# Substitutions in an antibody Fv against a plant ubiquitin-like domain

The target, a ubiquitin-like domain-containing protein from flowering plants (Mesangiospermae): MKVTVVSRSGRELVKGGLELNDSASVADLQEAIYKRTKKFYPSRQRLTLPLPPGSKDRPIVLNYKKSLKDYCDGNSDNITVVFKDLGPQVSYARFFSGSTWVL

The starting Fv: VH: EVQLQESGPSLVKPSQTLSLTCSVTGDSISSGEWSWIRKFPGNKLEYMGYIMFDGYTYYHPSLKSRISITRDTSKNQHYLQLSSVTTEDTATYYCANEDFDYWGEGTLVTVSA VL: DIVLTQSPATLSVTPGDSVSLSCRASQSVDKELHWYQQKSHESPRLLIKYASTRESGIPSRFSGSGSGTDFTLSINSVETEDFGMYFCQQDLSYPYTFGGGTKLEIK

Predicted structure:
Amino acid sequence: MKVTVVSRSGRELVKGGLELNDSASVADLQEAIYKRTKKFYPSRQRLTLPLPPGSKDRPIVLNYKKSLKDYCDGNSDNITVVFKDLGPQVSYARFFSGSTWVL
Amino acid sequence: EVQLQESGPSLVKPSQTLSLTCSVTGDSISSGEWSWIRKFPGNKLEYMGYIMFDGYTYYHPSLKSRISITRDTSKNQHYLQLSSVTTEDTATYYCANEDFDYWGEGTLVTVSA
Amino acid sequence: DIVLTQSPATLSVTPGDSVSLSCRASQSVDKELHWYQQKSHESPRLLIKYASTRESGIPSRFSGSGSGTDFTLSINSVETEDFGMYFCQQDLSYPYTFGGGTKLEIK
Repeated sequence: MKVTVVSRSGRELVKGGLELNDSASVADLQEAIYKRTKKFYPSRQRLTLPLPPGSKDRPIVLNYKKSLKDYCDGNSDNITVVFKDLGPQVSYARFFSGSTWVL
Repeated sequence: EVQLQESGPSLVKPSQTLSLTCSVTGDSISSGEWSWIRKFPGNKLEYMGYIMFDGYTYYHPSLKSRISITRDTSKNQHYLQLSSVTTEDTATYYCANEDFDYWGEGTLVTVSA
Repeated sequence: DIVLTQSPATLSVTPGDSVSLSCRASQSVDKELHWYQQKSHESPRLLIKYASTRESGIPSRFSGSGSGTDFTLSINSVETEDFGMYFCQQDLSYPYTFGGGTKLEIK
């Protein structure tokens, strides 16, 4: 499956996107982002589903334990995710409190 | 729709802890991130830090030893504590939402003996 | 830290004039640069996000341009309500930083 990773401004964070197994988890995506950027380790990443332009809805935050396919619409083999850098990590609780979890 | 309001003492003595509350209506602090910013005399703005919906915090490196940002989701409030204040901490303090499109009215805190 | 340098420090203009305000970053901030207006005794008001996207409810006389290190806020035909401070801010990397501001004042 192909994953397009964009910043909040819409710019590609990872040029050309990422190719992952159809069974890949959000955690696998986070590791792939880290390997490609050499900077943004998993606990530094906030990944969300994109919203339509002008939407006032709160974006869905991807849960690191879930499969990427859980967030795909229908039978799509492509997904776009929005990346935000959370900055250097100083809290161990984020790693266990599900900082990449929904709810 | 979203409204933020800062509250707390306007006068704090040197070496004390500055404590402020941000009350949020029209949105839940159980989602997104919630920030503190201050404006010094002379119009200099400084980003102080944030608290995320899951309790994760980020602090400006220059404040890291003195700052604490906490929350009470049942009251839909988040809090700033800045310890060991000096006259250089005199500023107007703002809270803001994740996208910085909603700001509180600001509260002037003067640090004076 | 990414330093944002705004120029000029002060612009004195007559209503109806068109102006451009500059913000220069010490390193690339991509398009992660935003513009705020602040009038006396008010909180900052977001005008332009991501260098060029006007926030909802902002008059069309405001526009932004630029990418990387050089950014411009343009006000076409300044109105009396536009006088005040203007700040740029970057959120590409922590700590987020603000420019020193440009004061737009009546001539």

The site is rich in basic residues: Arg8, Arg11 and Arg58 lie in loops, and Arg46 and Lys84 in strands. The starting Fv meets them with acidic side chains, while its CDR-H2 and CDR-L3 cover the loop running from Leu86 to Gln89. Nothing here was tested at the bench: all structures and binding effects are computed.

Numbering is sequential along each chain. Antibody residues are marked VH or VL, and unmarked residues belong to the target. Each mutant is made from, and compared with, the best design so far, called the incumbent.

## VH Y58S

VH Tyr58, in CDR-H2, only grazes Leu86 and Pro88. With serine in its place, predicted affinity falls sharply. The mutant cannot be placed reliably on the target, so its contacts are unknown. Such light contact hardly explains the loss, though the ring may also support neighboring antibody side chains.

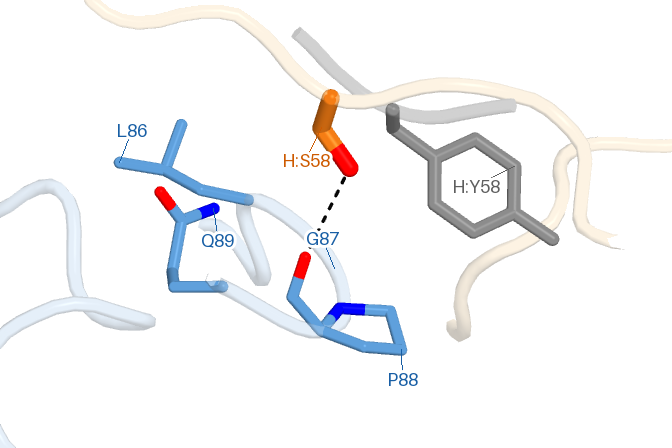
VH Y58S beside target Leu86, Pro88 and Gln89, with the old side chain gray, the new one orange and the target's residues blue. Only one of the repeated predictions is pictured each time, with dashes for its possible hydrogen bonds; the text counts only contacts that most of the models share.

## VH M52N and Y56R

In CDR-H2, VH Met52 rests against Leu86, while VH Tyr56 hydrogen-bonds to Gln89 and lies against Gln89, Ser91 and Arg94. The calculation strongly favors the pair, and this mutant becomes the incumbent.

VH Asn52 only brushes Leu86, VH Arg56 hydrogen-bonds to the backbone of Ser43, and VH Asp54 loses its salt bridge to Arg94. Arginine's reach may give the loop a better anchor, but neither substitution is tested alone.

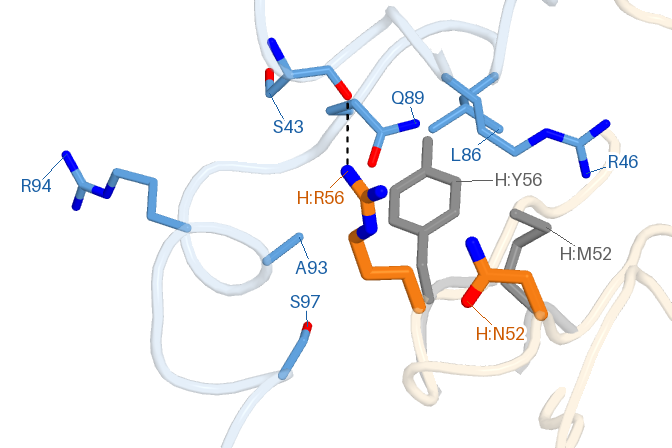
VH M52N and Y56R with target Ser43, Leu86, Gln89 and Arg94.

## VH S30A

VH Ser30, in CDR-H1, has no lasting contact with the target. Alanine leaves predicted affinity about level, and the incumbent stays. The new residue makes no contact either, so the hydroxyl seems dispensable. Elsewhere, Lys56 gains a salt bridge with VL Glu55 but also comes near the like charge of VL Lys49.

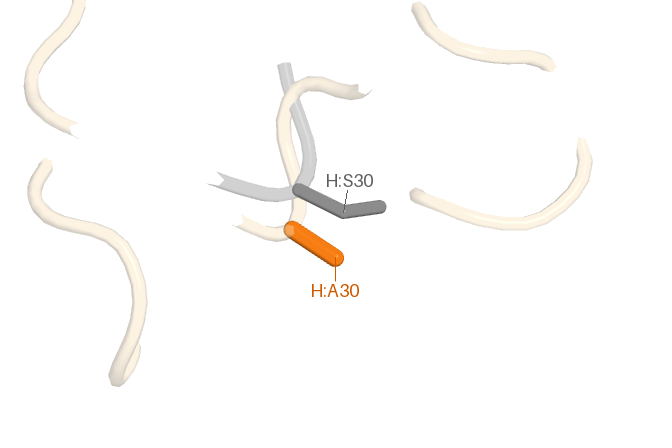
VH S30A, with no target residue close enough to draw.

## VH E98D and VL Y94Q

VH Glu98, in CDR-H3, forms salt bridges with Arg46 and Lys84. VL Tyr94, in CDR-L3, lies along Asp85, Leu86 and Gly87. Together the substitutions are heavily disfavored by the calculation, which finds no dependable binding mode. Aspartate keeps the charge but may fall short of its partners, and glutamine lacks tyrosine's flat face. Either could be responsible.

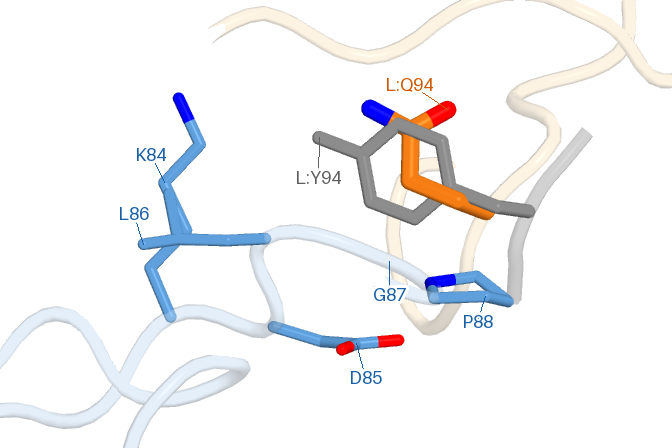
VL Y94Q beside the target stretch from Lys84 to Pro88.

## VH G55N and R56H

VH Gly55 stays clear of the target, while VH Arg56 holds the backbone of Ser43. Predicted affinity falls for this mutant, and it is set aside.

VH Asn55 also stays clear. VH His56 contacts Leu86 and hydrogen-bonds to Gln89, and VH Tyr50 loses its packing against Leu86. Histidine thus shares a partner with the original tyrosine, suggesting that Ser43 is the better anchor. Replacing glycine could also strain the loop.

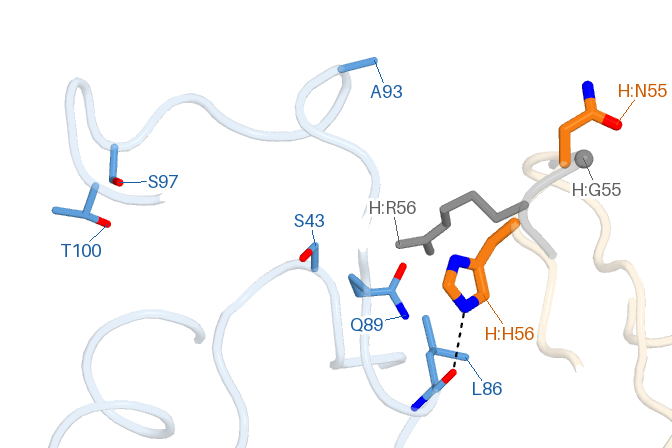
VH G55N and R56H near target Ser43, Leu86 and Gln89.

## VL Y96D

VL Tyr96, in CDR-L3, makes glancing contact with Arg8, Lys84 and Asp85. Aspartate brings a steep fall in predicted affinity, and no trustworthy complex emerges. Despite the basic neighbors, the carboxylate may be repelled by Asp85. An aromatic residue here also commonly supports VH–VL pairing.

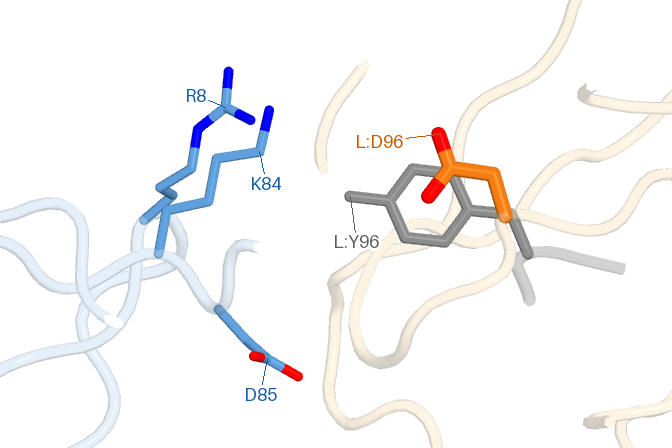
VL Y96D with target Arg8, Lys84 and Asp85.

## VH S31W and E33A

In CDR-H1, VH Ser31 touches and hydrogen-bonds to Arg58, and VH Glu33 forms a salt bridge with Lys84. Predicted affinity rises, making this mutant the incumbent.

VH Trp31 spreads across Arg46, Thr48, Arg58, Pro59 and Val61, while VH Ala33 only skims Arg46. VH Ser30 now hydrogen-bonds to Arg58, and VH Asn52 bonds to Arg46 and settles against Leu86. Lys84 loses its salt bridges to both VH Glu33 and VH Glu98. An indole suits this mix of nonpolar surface and arginine side chains and plausibly outweighs those losses, although alanine may contribute too.

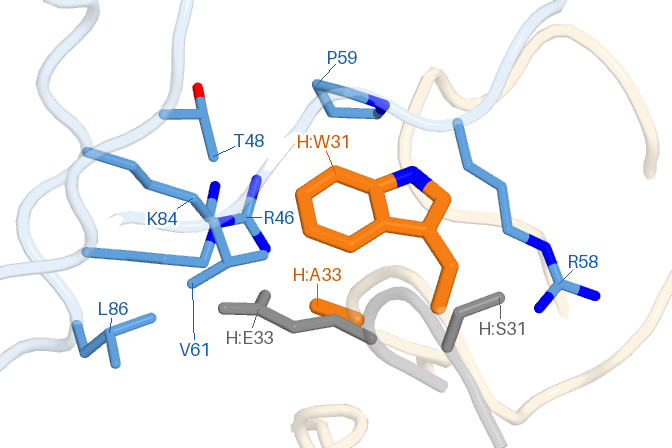
VH S31W and E33A with target Arg46, Thr48, Arg58, Pro59, Val61 and Lys84.

## VH S30N and N52Q

VH Ser30 hydrogen-bonds to Arg58, and VH Asn52 bonds to Arg46 while touching Leu86. The calculation shows no real preference, so the incumbent is kept.

VH Asn30 gives up its hydrogen bond, VH Gln52 keeps both interactions, and VH Glu98 regains Lys84. Either amide length appears to serve at VH position 52.

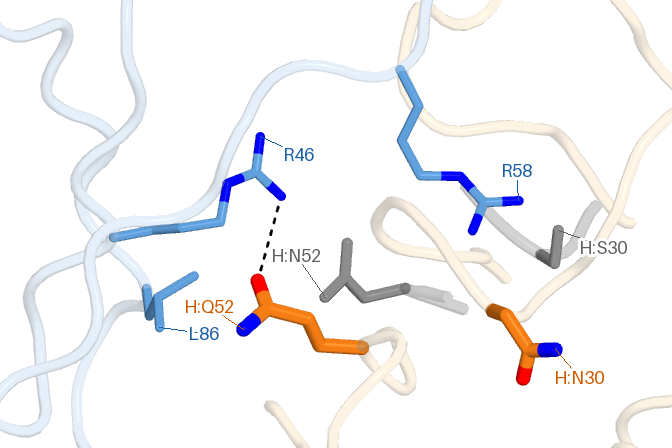
VH S30N and N52Q with target Arg46, Arg58 and Leu86.

## VL S93D

VL Ser93, in CDR-L3, makes no persistent contact with the target. Aspartate is favored by the calculation, and the mutant takes over as incumbent.

VL Asp93 forms a salt bridge with Lys39. That pairing probably outweighs both the nearby like charge of Asp85 and the loss of a bridge between VH Asp101 and Lys56. An idle position has gained a partner.

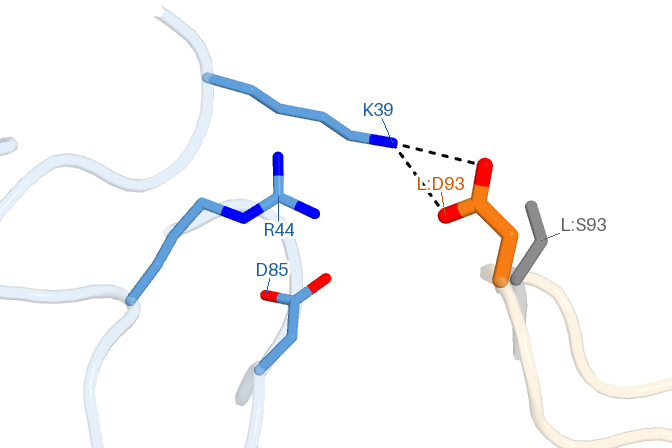
VL S93D with target Lys39, Arg44 and Asp85.

## VH Y50F and T57G

In CDR-H2, VH Tyr50 sits against Leu86 and hydrogen-bonds to its backbone, while VH Thr57 lightly touches Pro88 and Gln89. Predicted affinity drops a long way, and the mutant has no well-defined placement. Phenylalanine lacks the hydroxyl needed for that bond, and glycine may loosen the backbone. The two effects cannot be separated.

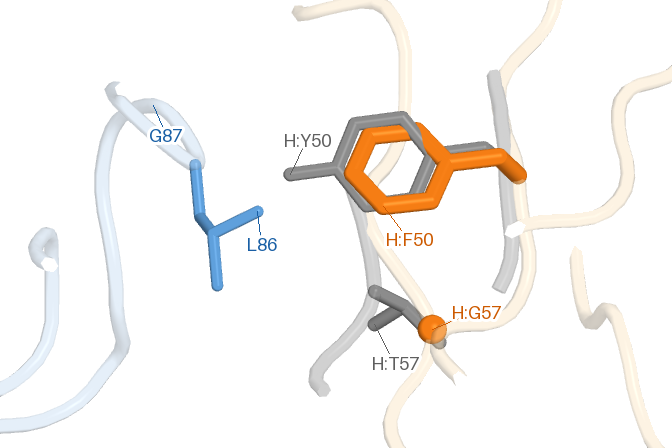
VH Y50F and T57G laid onto the earlier design's pose, with target Leu86 and Gly87.

## VH D54Y and VL Y94A

VH Asp54 just reaches Ser99. VL Tyr94 covers Asp85 to Gly87 and hydrogen-bonds to the backbone of Asp85. This combination is strongly disfavored by the calculation and yields no credible complex. As with the earlier glutamine, losing the VL Tyr94 ring is a likely cause, but added bulk at VH position 54 could also interfere.

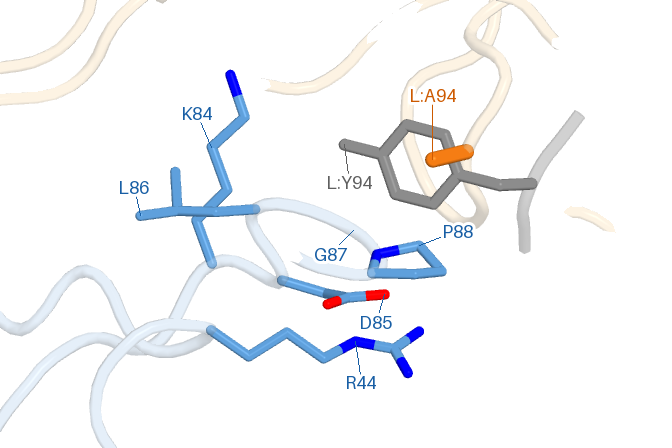
VL Y94A with target Asp85, Leu86 and Gly87.

## VH W31S and Y50I

VH Trp31 covers the patch around Pro59 and Val61, and VH Tyr50 holds Leu86 by packing and a backbone hydrogen bond. A large fall in predicted affinity follows their replacement.

VH Ser31 reaches only Arg58, and VH Ile50 loses touch with the target. VH Ser30 lets go of Arg58, VH Asn52 of Leu86, and VH Arg56 of the Gln45 backbone, although VH Glu98 recovers Lys84. The aromatic residues seem to help seat their neighbors, but their separate shares are unknown.

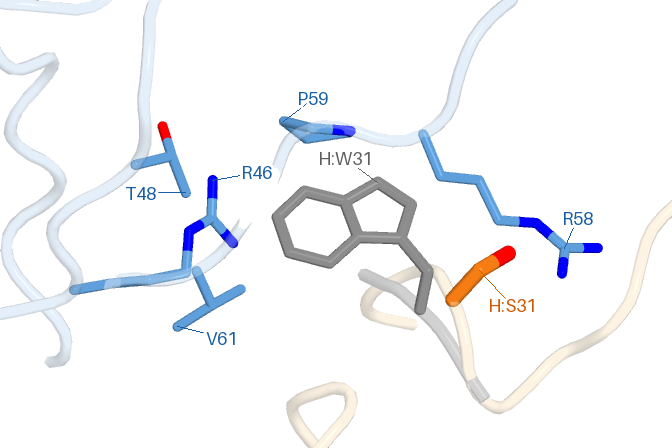
VH W31S with target Arg46, Thr48, Arg58, Pro59 and Val61.

## VH S30A in the VH Trp31 background

Unlike in the earlier alanine mutant's parent, VH Ser30 now has a hydrogen bond to Arg58. Predicted affinity is essentially unchanged, and the incumbent remains. VH Ala30 keeps only faint contact with Arg58. In keeping with the asparagine mutant, the bond appears to be worth little, perhaps because water can replace it.

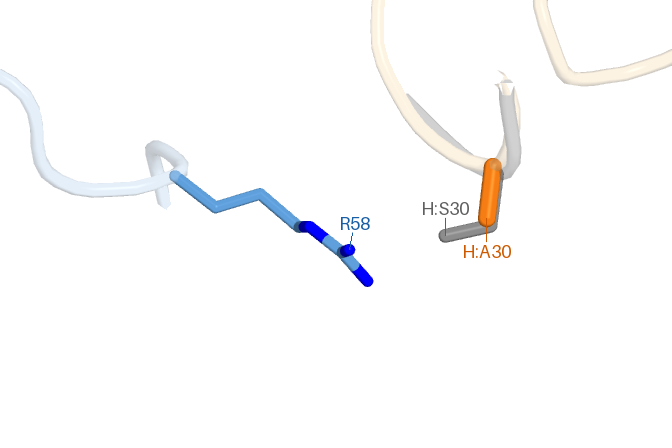
VH S30A beside target Arg58.

## VH G32N and Y50R

VH Gly32, in CDR-H1, grazes Arg46, and VH Tyr50 is packed and hydrogen-bonded against Leu86. The calculation disfavors this mutant by a wide margin.

VH Asn32 makes no lasting contact. VH Arg50 keeps the backbone bond but loses the packing and brings positive charge close to Lys84. VH Ser30 loses Arg58 and VH Asn52 loses Leu86, and added salt bridges from VH Glu98 to Lys84 and VL Glu32 to Arg11 do not compensate. Taken with the phenylalanine and isoleucine mutants, this suggests that the position needs both ring and hydroxyl, though each carries a second substitution.

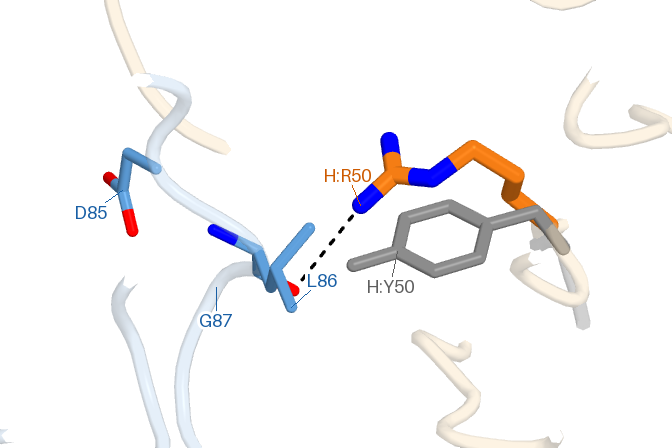
VH Y50R with target Asp85, Leu86 and Gly87.

## VH D99Y

VH Asp99, in CDR-H3, forms a salt bridge with Arg8. Tyrosine is neither favored nor disfavored by the calculation to any clear degree, and it is not carried forward.

VH Tyr99 lies against Arg8 instead. VH Glu98 switches from Arg8 to Lys84, VL Tyr96 loses a hydrogen bond to Lys84, and VL Lys49 comes near Arg8. Aromatic contact with arginine may roughly replace the charge pairing.

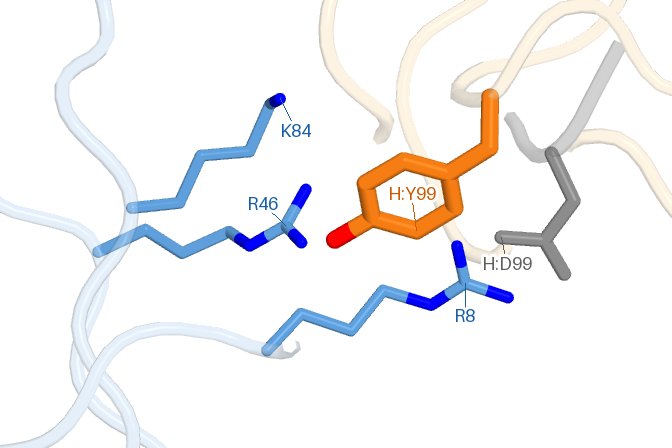
VH D99Y with target Arg8, Arg46 and Lys84.

## The resulting design

The best design overall is: VH: EVQLQESGPSLVKPSQTLSLTCSVTGDSISWGAWSWIRKFPGNKLEYMGYINFDGRTYYHPSLKSRISITRDTSKNQHYLQLSSVTTEDTATYYCANEDFDYWGEGTLVTVSA VL: DIVLTQSPATLSVTPGDSVSLSCRASQSVDKELHWYQQKSHESPRLLIKYASTRESGIPSRFSGSGSGTDFTLSINSVETEDFGMYFCQQDLDYPYTFGGGTKLEIK

It carries VH S31W, E33A, M52N and Y56R together with VL S93D. Its predicted affinity is far above that of the starting Fv, and its interface is modelled with confidence.

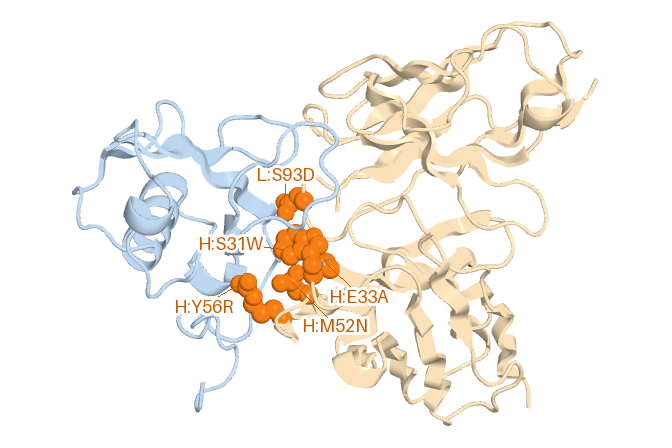
The whole final complex, with the target pale blue, the Fv pale orange and side chains that differ from the start as orange spheres.

## What this target wants from a binder

The predictions favor tyrosines along the stretch from Asp85 to Pro88, at VH 50 and 58 and VL 94 and 96. Every mutant that replaces one is strongly disfavored, although only VH 58 and VL 96 are tested singly. The patch around Thr48, Pro59 and Val61 suits a broad aromatic, here VH Trp31, introduced with VH Ala33. In CDR-H2, the calculation favors arginine at VH 56 reaching the Ser43 and Gln45 backbone, paired with an amide at VH 52 for Arg46.

Acidic side chains suit the basic residues where they can reach them. VL Asp93 for Lys39 is the one isolated gain, and the final model also pairs VH Glu98 with Arg8 and Arg46, VH Asp27 with Arg58, and VL Asp30 with Arg11. VH 30 tolerates small substitutions, and VH 99 accepts aspartate or tyrosine.

The predictions argue against trading a ring for a charge beside Lys84 and Asp85 and, less certainly, against shortening VH Glu98 or replacing VH Gly32 or Gly55. They also warn against treating a lightly contacting tyrosine as spare.